How do you grip a surface where acidic and basic side chains sit among small hydrophobic patches? Every polar group a binder covers gives up water and needs a partner in return. That is the problem posed by the helices, strands and loops of this site on an ArsR family transcriptional regulator from Akkermansia.

The target sequence: MNRSAEIRLAILRDLAHVPDGLLRRDTDIRCRVQLQIVPSPSRAEIEAELKELDALRLITGISNKVTGEMRWRITDAGQAELSNQ

The starting binder, an antibody Fv: VH: QVQLVESGGGVVRPGRSLRLSCAASGFTFSKYGMNWVRQAPGKGLEWVAYISTGSKLIYYRDSVKGRFTISRDDSKNTLYLQMNSLRTEDTAVYYCARQVLKLGGKYSKEDYLDVWGLGTTVTVSS VL: DIVMTQSPLSLSVTPGEPASISCRSSQSLQISIGLSPLDWYLQKPGHSPQLLIYLVSKRFSGVPDRFSGSGSGTEYTLKISRVEAEDVGVYYCMQPFQRPDTFGQGTKLEIK

Here is the predicted structure of the unmutated complex.
């Protein structure tokens, strides 16, 4: 499994645990993913994979209107993709 | 009254640049993602680019990547499209369109283009 | 890219009669929970496009109930129960399921 795929799966697994109706902050995803992968991915690597997952519509990102921080939720398609792993 | 008005179109030769603007009024511009969609003469609609709130997510169709740059200035309620290295196949009417993205219960979301501008014409010809 | 294919590309309808427009996707838009992300737009002559239907079958605000949408998987249909003169224009399906967002090639509706 290549490094991009490893990072994407870690993101999906993290978001799969988020309760219905809640969104996970960009910062929280980054911290949790950085603990799981060796060598630890940079902020830029994680942001690139978040963008790719959003483009595939496996996750949905929206920005917080006050802080500008991105928040994320897994989609139905993202859950299905994770189940096939 | 919710309105989008494009400007900046014109006639240019291949390889030149144009900058399109889309002025928004009647709604809180900063709360919506925005799109450019184009329509070549006698042809159908073609999505070109998207920019999220806060400019955090930006996507392009492959044929314009590296040549076009979408941007927004929320203080001016204006969406932009910088078009460089124009080609004849870029000839079209360009629309800006407001994205609605609403998250509901588990996995549900609404995702559509509810307000469209009037269009501005770009002609790229030798 | 997901290719959206509409049929017919053109139709002429007597006022008061029904019309049906099909849209086929090159891959399934089906999701396990809820309605698929499939929208319909109308472009009247000389006008900008306007939203009619989202999520396969949900009518946008102000859209008459003579418009209805249905479908699943790779096959989607827009129906107009009684066509009126104001319905003339080009109808597009569009998928916001996967980037790049793609439109069908359009179906031109005319009155006989």
């Amino acid at each position: 499994m290549n490094r991009s795929a490893e990072i994407r799966l870690a993101i999906l697994r993290d978001l799969a645990h988020v309760p219905d109706g809640l969104l996970r902050r960009d910062t929280d995803i980054r911290c949790r993913v950085q603990l799981q992968i060796v060598p630890s991915p940079s902020r830029a690597e994680i942001e690139a994979e978040l963008k790719e997952l959003d483009a595939l519509r496996l996750i949905t990102g929206i920005s917080n209107k006050v802080t500008g921080e991105m928040r994320w939720r897994i989609t139905d398609a993202g859950q299905a993709e994770l189940s096939n792993q | 009254q919710v309105q989008l008005v494009e400007s900046g179109g014109g006639v240019v030769r291949p390889g030149r640049s144009l900058r399109l603007s889309c002025a928004a009024s009647g709604f809180t511009f900063s709360k919506y993602g925005m799109n450019w969609v184009r329509q070549a003469p006698g042809k159908g609609l073609e999505w070109v680019a998207y920019i999220s709130t806060g400019s955090k997510l930006i996507y392009y169709r492959d044929s314009v990547k590296g040549r076009f740059t979408i941007s927004r200035d929320d203080s001016k309620n204006t969406l932009y499209l910088q078009m460089n290295s124009l080609r004849t196949e870029d000839t079209a009417v360009y629309y800006c369109a407001r994205q609605v993205l609403k998250l509901g219960g588990k996995y549900s979301k609404e995702d559509y283009l509810d307000v469209w501008g009037l269009g501005t014409t770009v002609t790229v010809s030798s | 890219d997901i290719v959206m294919t509409q049929s017919p590309l053109s139709l002429s309808v007597t006022p008061g009669e029904p019309a049906s427009i099909s849209c086929r996707s090159s891959q399934s838009l089906q999701i396990s929970i809820g309605l698929s992300p499939l929208d319909w737009y109308l472009q009247k002559p000389g006008h900008s496009p306007q939203l009619l239907i989202y999520l396969v079958s949900k009518r946008f605000s102000g859209v008459p109930d003579r418009f209805s949408g249905s479908g699943s998987g790779t096959e989607y249909t827009l129906k107009i129960s009684r066509v009126e003169a104001e319905d003339v224009g080009v109808y597009y399906c569009m998928q916001p399921f996967q980037r790049p967002d793609t439109f069908g090639q359009g179906t031109k509706l005319e009155i006989k």

Every structure and binding outcome here is computed, not measured. Binder residues carry H: for the heavy chain or L: for the light chain, target residues have no prefix, and numbering is sequential along each chain. Each round edits the parent sequence, the best design so far.

Round 1 puts proline in place of H:Gly105, glutamate in place of H:Asp111 and leucine in place of L:Pro96. The glycine backbone hydrogen-bonds to Arg73. The other two hold Arg57, in a target loop, by a salt bridge and a backbone hydrogen bond respectively.

Predicted binding versus the start: far better, so this becomes the parent sequence. Both Arg57 interactions persist, while H:Pro105 gives up Arg73 and only grazes Asp20. H:Lys56 gains a bond to the Gly68 backbone, and H:Tyr107 gains one to the Asp76 backbone as L:Ser32 loses its bonds to that residue. Proline may stiffen CDR-H3 in a useful shape, but the three substitutions cannot be judged separately.

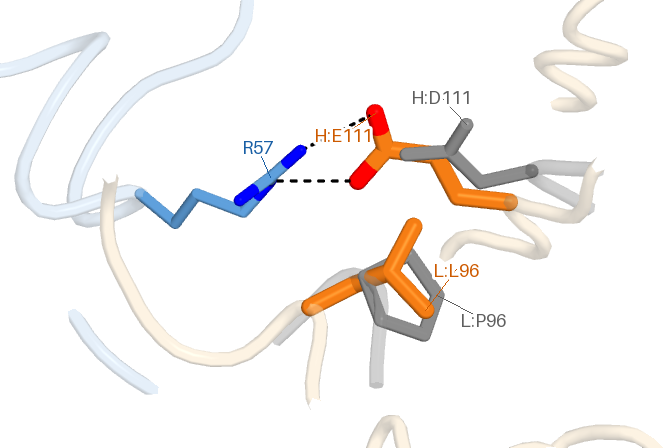
Glutamate in place of H:Asp111 and leucine in place of L:Pro96 beside Arg57, with old side chains gray, new ones orange and target residues blue. Dashes in these pictures mark polar contacts in a single prediction; a bond that most other predictions lack is treated as absent in the text.

Round 2 tries tyrosine in place of L:Arg99, a CDR-L3 residue that bonds backbone to backbone with Ala55 and rests against both Ala55 and the like-charged Arg57. Think of it as neutral for predicted binding; the parent sequence stays. Tyrosine keeps the backbone bond and packing, and hydrogen-bonds to Arg57. Relieving the charge repulsion apparently buys little.

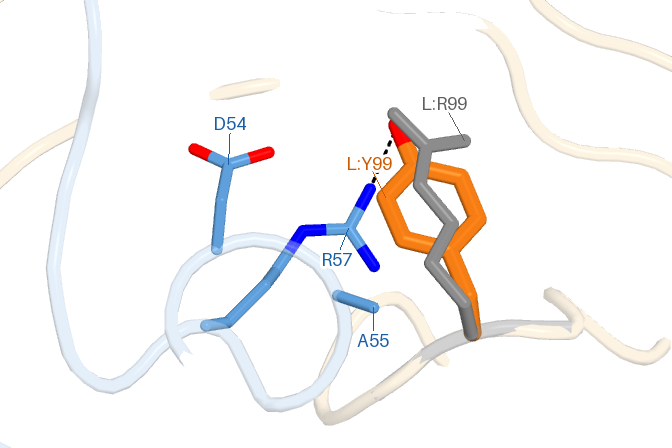
Tyrosine in place of L:Arg99, with Asp54, Ala55 and Arg57.

Round 3 puts arginine in place of H:Leu103, threonine in place of H:Gly104 and arginine in place of L:Phe97. The leucine lies against strand residues Thr60 and Arg73, the glycine backbone bonds to Arg73, and the phenylalanine brushes Leu56 and Arg57.

The result is predicted to be a far looser binder. L:Arg97 bonds to the Leu56 backbone, but both new heavy-chain residues make only glancing contact. A positive charge and added bulk beside Arg73 may push CDR-H3 away.

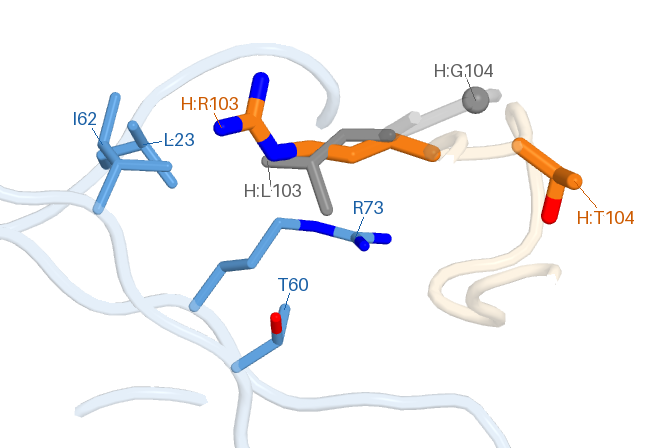
Arginine in place of H:Leu103 and threonine in place of H:Gly104, with Leu23, Thr60, Ile62 and Arg73.

Round 4 tests arginine in place of H:Tyr59 in CDR-H2. The tyrosine lies against helix residues Lys51 and Ala55, hydrogen-bonding to their backbones and to Asp54. Predicted binding versus the parent sequence: far worse. The complex can no longer be modelled reliably. Arginine could in principle pair with Asp54, but it seems unable to replace a flat ring and hydroxyl.

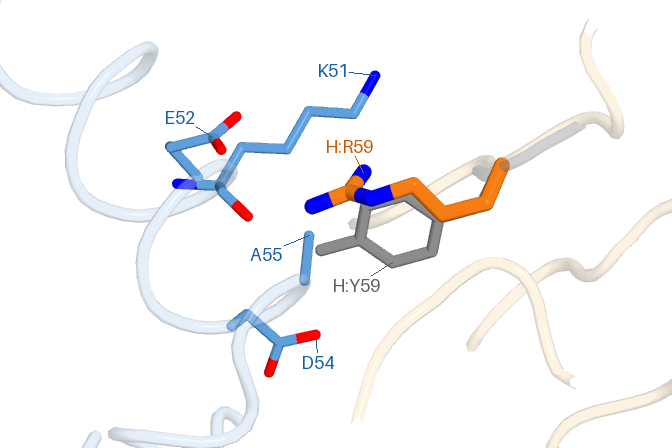
Arginine in place of H:Tyr59, overlaid on the parent's pose with Lys51, Asp54 and Ala55.

Round 5 puts aspartate in place of H:Lys31, which sits in CDR-H1 near the target's Lys65. Think of this as an upgrade to predicted binding, and it is carried forward. The aspartate forms a salt bridge with that loop lysine, so the likely explanation is repulsion turned into attraction.

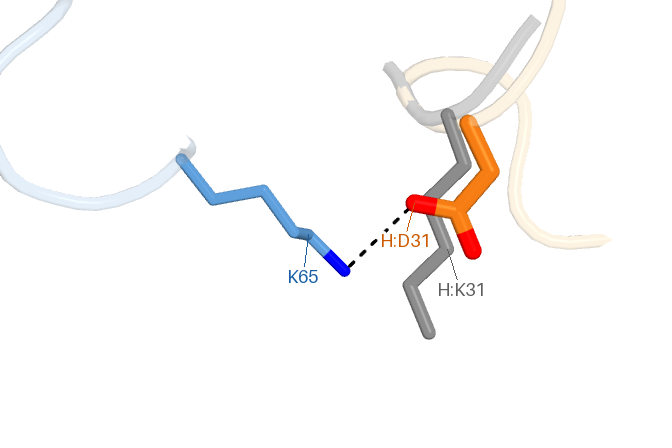
Aspartate in place of H:Lys31, with Lys65.

Round 6 puts tryptophan in place of both H:Asp31, the partner of Lys65, and H:Lys109, which bonds to Thr60 and touches Thr75 close to Arg57. The pair is expected to make a much looser binder. H:Trp31 leans on Lys65, and H:Trp109 on Arg57, Thr75 and Ala77. That packing probably cannot repay the lost salt bridge, hydrogen bond and neighboring CDR-H3 contacts.

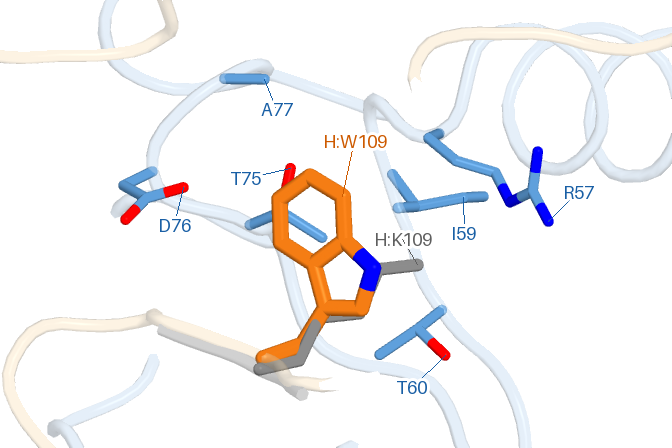
Tryptophan in place of H:Lys109, with Arg57, Thr60, Thr75 and Ala77.

Round 7 combines tyrosine in place of H:Lys109, arginine in place of L:Leu96 and tyrosine in place of L:Arg99. All three sit around Arg57, and the lysine also bonds to Thr60. The computed comparison with the parent sequence: worse. H:Tyr109 keeps Thr75 but loses Thr60, and L:Arg96 retains its backbone bond while bringing positive charge near Arg57. Since L:Tyr99 is neutral alone, these two are the likelier causes.

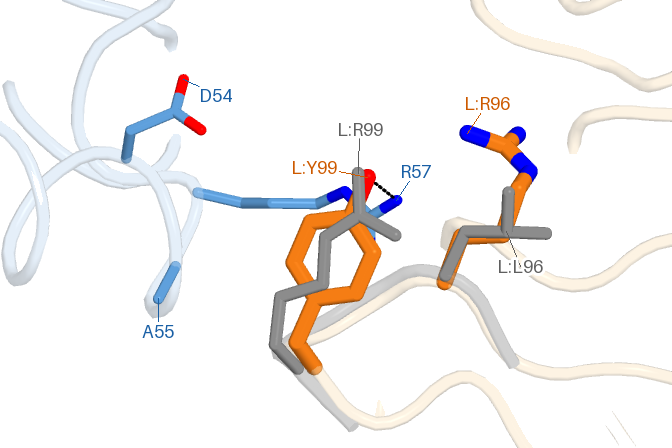
Tyrosine in place of L:Arg99 and arginine in place of L:Leu96, with Asp54, Ala55 and Arg57.

Round 8 puts arginine in place of H:Lys56, asparagine in place of H:Leu103 and glycine in place of L:Arg99. The lysine touches Gly68 and Met70, the leucine Thr60, Ile62 and Arg73, and the arginine Ala55 and Arg57. Think of the set as a large downgrade to predicted binding. No dependable structure emerges, so lost packing is only a plausible explanation.

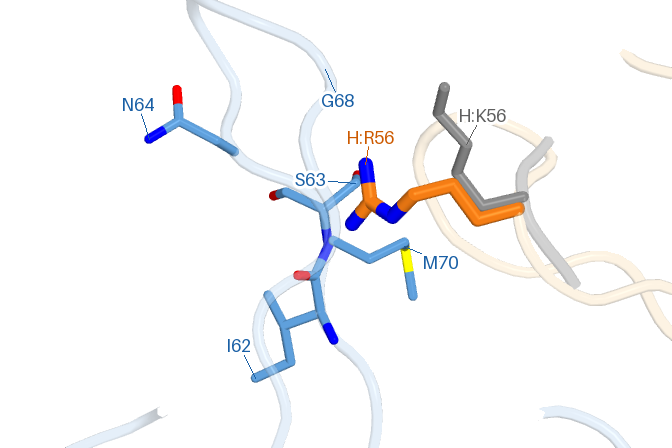
Arginine in place of H:Lys56, overlaid on the parent's pose with Ser63, Gly68 and Met70.

Round 9 edits CDR-L3, with tryptophan in place of both L:Leu96 and L:Phe97 and threonine in place of L:Asp101. These meet Arg57 through a backbone bond, a light touch and a salt bridge respectively. The model suggests a looser binder. L:Trp96 keeps the backbone bond and L:Trp97 reaches Ala77, but threonine hardly touches Arg57. Losing the salt bridge may outweigh the gains.

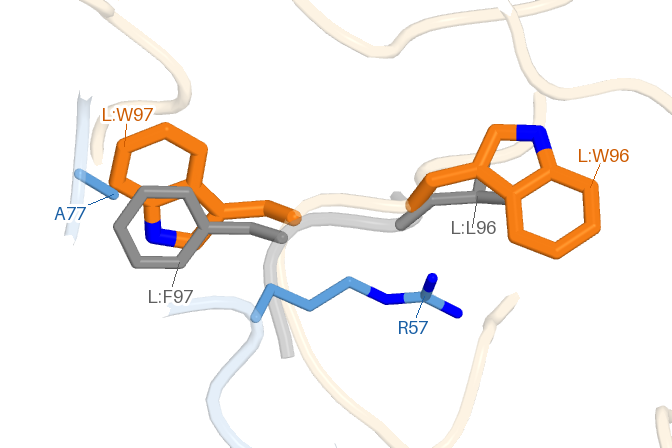
Tryptophan in place of L:Leu96 and L:Phe97, with Arg57 and Ala77.

Round 10 puts threonine in place of L:Leu35 in CDR-L1 and leucine in place of L:Val56 in CDR-L2. Neither original residue touches the target consistently. Predicted binding versus the parent sequence: better, and both are kept. The threonine just brushes Asp76 and the new leucine makes no steady contact, so the contacts do not explain the gain.

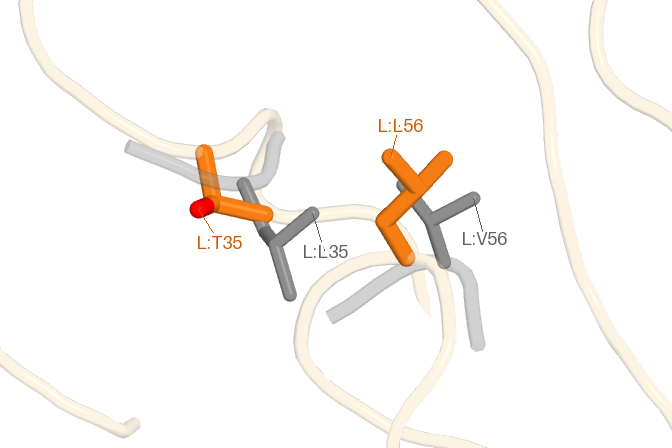
Threonine in place of L:Leu35 and leucine in place of L:Val56, with no target residue near enough to draw.

Round 11 tries glutamate in place of L:Asp101, a salt-bridge partner of Arg57. Think of it as a major downgrade to predicted binding. The bridge survives and L:Arg99 gains another with Asp54, but H:Tyr59 loses its bond to the Ala55 backbone and H:Glu111 its packing against Arg57. One extra methylene may be enough to shift the surrounding interface.

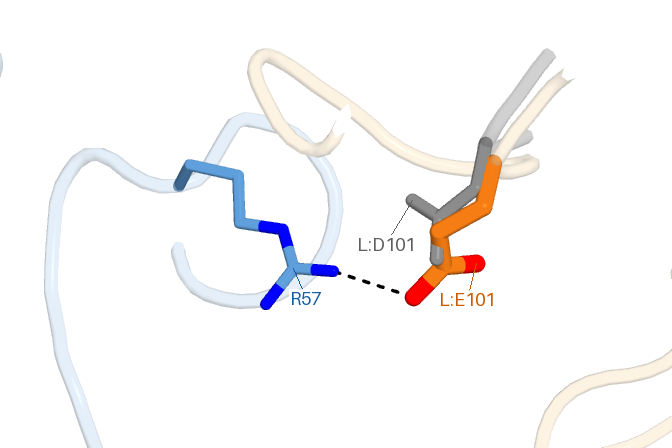
Glutamate in place of L:Asp101, with Arg57.

Round 12 puts threonine in place of H:Lys109, which contacts Thr60 and Thr75, and alanine in place of L:Pro37, which has no regular target partner. These are predicted to make the binder looser. Threonine only skims the surface, perhaps too short to keep the Thr60 bond. L:Ile31 and L:Ile33 also lose their hold on Asp76, possibly because the proline helps shape CDR-L1.

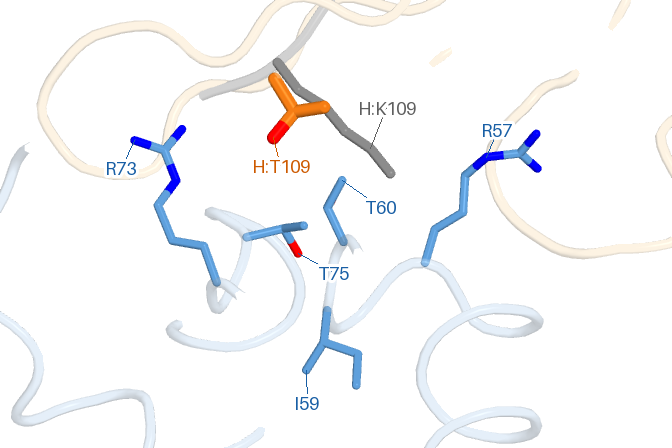
Threonine in place of H:Lys109, with Thr60, Arg73 and Thr75.

Round 13 pairs tryptophan in place of H:Leu103, now nestled against Leu23, Thr60 and Ile62, with glutamate in place of L:Arg99, next to Ala55 and Arg57. Computed binding against the parent sequence: far worse, with no trustworthy bound arrangement. An acid near Arg57 looks attractive on paper, and tryptophan may be too large for its patch, but neither is tested alone.

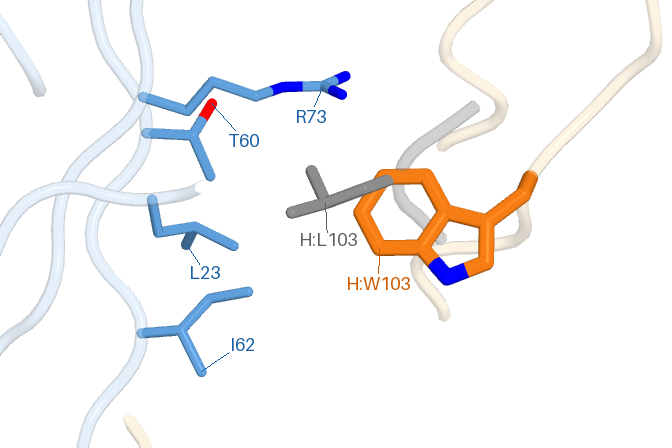
Tryptophan in place of H:Leu103, overlaid on the parent's pose with Leu23, Thr60, Ile62 and Arg73.

Round 14 puts leucine in place of H:Gly54, aspartate in place of H:Leu103 and phenylalanine in place of L:Gln98. The glycine grazes Ser63, the leucine covers Leu23, Thr60 and Ile62, and the glutamine touches Leu56. Think of this as a steep downgrade to predicted binding. The binder's placement becomes uncertain; burying a charge on a largely hydrophobic patch is one possible cause.

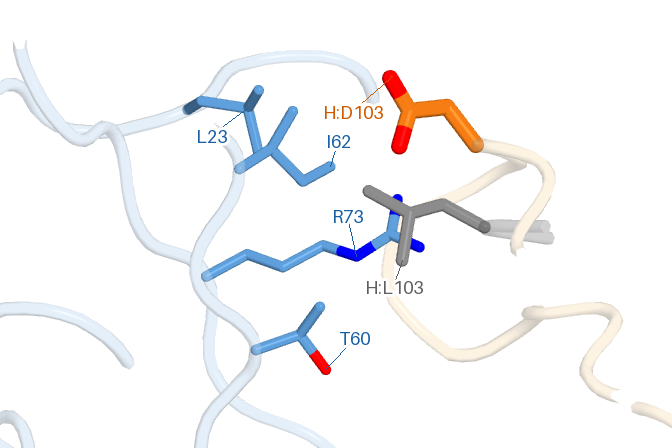
Aspartate in place of H:Leu103, with Leu23, Thr60, Ile62 and Arg73.

Round 15 tries glutamate in place of H:Tyr59, on the Lys51 helix, and glutamine in place of H:Tyr107, which spans Asp20, Ile74, Thr75, Asp76 and Gln79. The expected result is a far looser binder, and no convincing complex forms in the model. Removing both rings probably costs much packing, and glutamate may also repel Asp54.

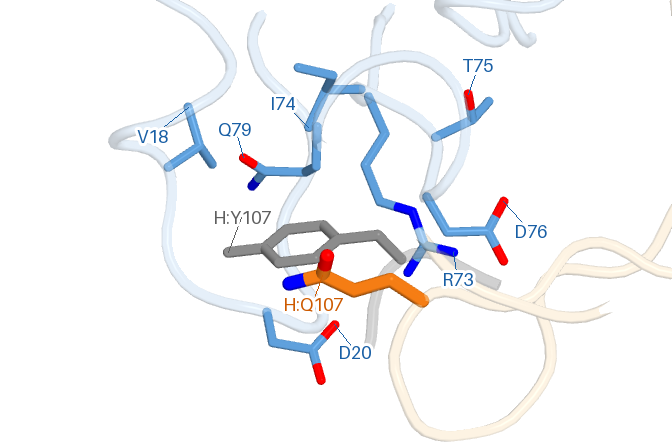
Glutamine in place of H:Tyr107, overlaid on the parent's pose with Asp20, Ile74, Thr75, Asp76 and Gln79.

Round 16 puts threonine in place of H:Asp31, leucine in place of H:Tyr59 and glutamate in place of L:Gly34. The originals pair with Lys65, grip the Lys51 helix and brush Asp76 respectively. Predicted binding versus the parent sequence: far worse. New contacts cannot be read reliably, but threonine lacks the charge for a salt bridge and leucine the hydroxyl for hydrogen bonds, and either could matter.

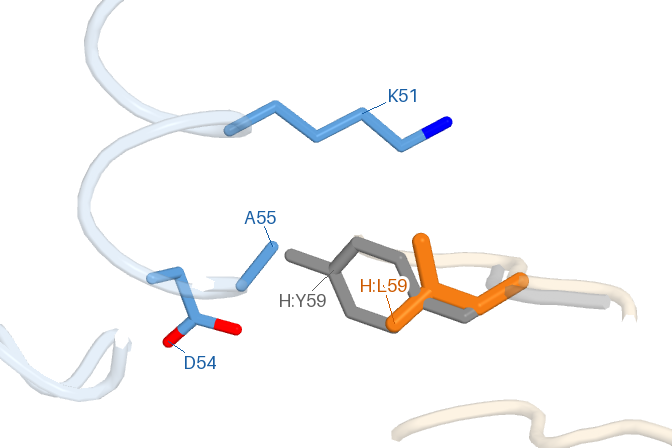
Leucine in place of H:Tyr59, overlaid on the parent's pose with Lys51, Asp54 and Ala55.

Round 17 brings leucine in place of H:Thr28, alanine in place of H:Tyr59 and arginine in place of H:Glu111. The threonine has no stable contact, the tyrosine holds the helix, and the glutamate pairs with Arg57. Think of these as a large downgrade to predicted binding. The model finds no reliable fit, plausibly because the ring is gone and a positive charge would face Arg57.

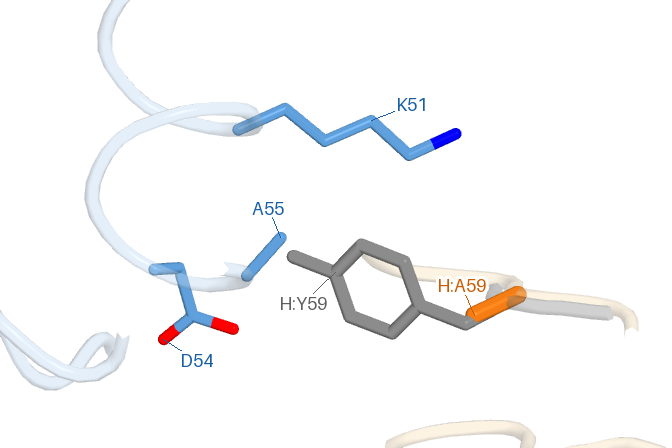
Alanine in place of H:Tyr59, overlaid on the parent's pose with Lys51, Asp54 and Ala55.

Round 18 puts isoleucine in place of H:Leu57, asparagine in place of H:Tyr107 and glutamine in place of L:Leu96. H:Leu57 touches Lys51, Asp54, Met70 and Trp72, the tyrosine links Asp20 with the Asp76 region, and L:Leu96 bonds to Arg57 through its backbone.

The binder is predicted to be looser. The backbone bonds to Asp76 and Arg57 remain, but isoleucine keeps only Trp72, and asparagine loses Asp20 and Gln79. Several CDR-H3 contacts with Thr60 also vanish, so thinner packing is the likely cost.

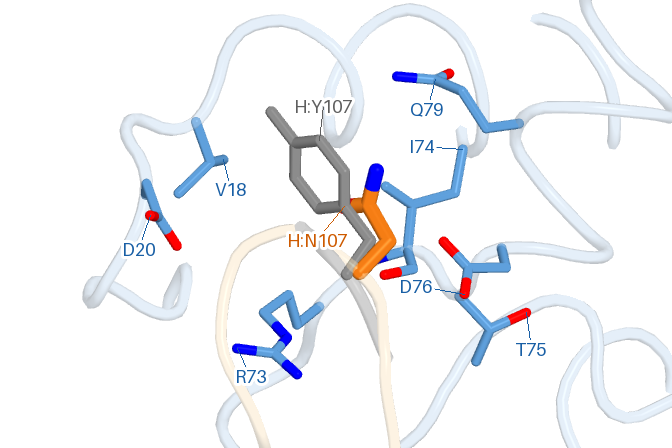
Asparagine in place of H:Tyr107, with Asp20, Ile74, Thr75, Asp76 and Gln79.

The best design overall comes from round 10 and is predicted to bind far better than the start. It carries H:Pro105, H:Glu111 and L:Leu96 from round 1, H:Asp31 from round 5, and L:Thr35 and L:Leu56 from round 10.

Its sequence: VH: QVQLVESGGGVVRPGRSLRLSCAASGFTFSDYGMNWVRQAPGKGLEWVAYISTGSKLIYYRDSVKGRFTISRDDSKNTLYLQMNSLRTEDTAVYYCARQVLKLGPKYSKEEYLDVWGLGTTVTVSS VL: DIVMTQSPLSLSVTPGEPASISCRSSQSLQISIGTSPLDWYLQKPGHSPQLLIYLLSKRFSGVPDRFSGSGSGTEYTLKISRVEAEDVGVYYCMQLFQRPDTFGQGTKLEIK

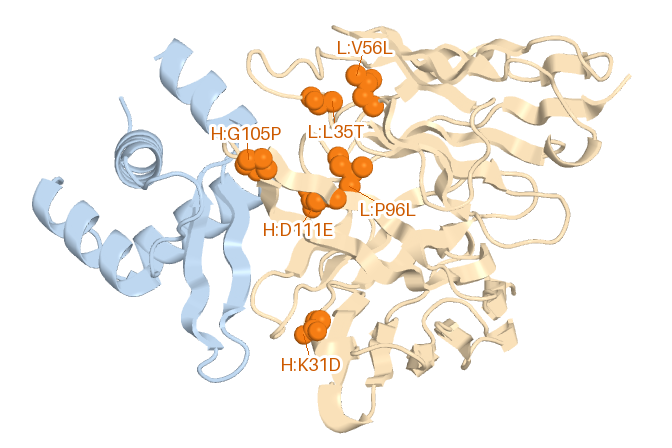
The whole final complex, with the target pale blue, the binder pale orange and side chains that differ from the start as orange spheres.

So what does this target want? The predictions favor acids facing its basic loop residues: aspartate at H:31 for Lys65, and glutamate at H:111 with aspartate at L:101 for Arg57. Length matters too, since glutamate at L:101 is strongly disfavored. They also favor tyrosine at H:59, offering both a ring and a hydroxyl to the Lys51 helix, while L:99 accepts either arginine or tyrosine.

With less certainty, because these positions change only alongside others, the predictions favor medium-sized hydrophobic leucines at H:57 and H:103, a broad tyrosine at H:107 and a lysine at H:109 that reaches Thr60. They argue against removing the two heavy-chain tyrosine rings, placing polar or oversized residues at H:103, adding positive charge around Arg57, and trading salt bridges for bulk.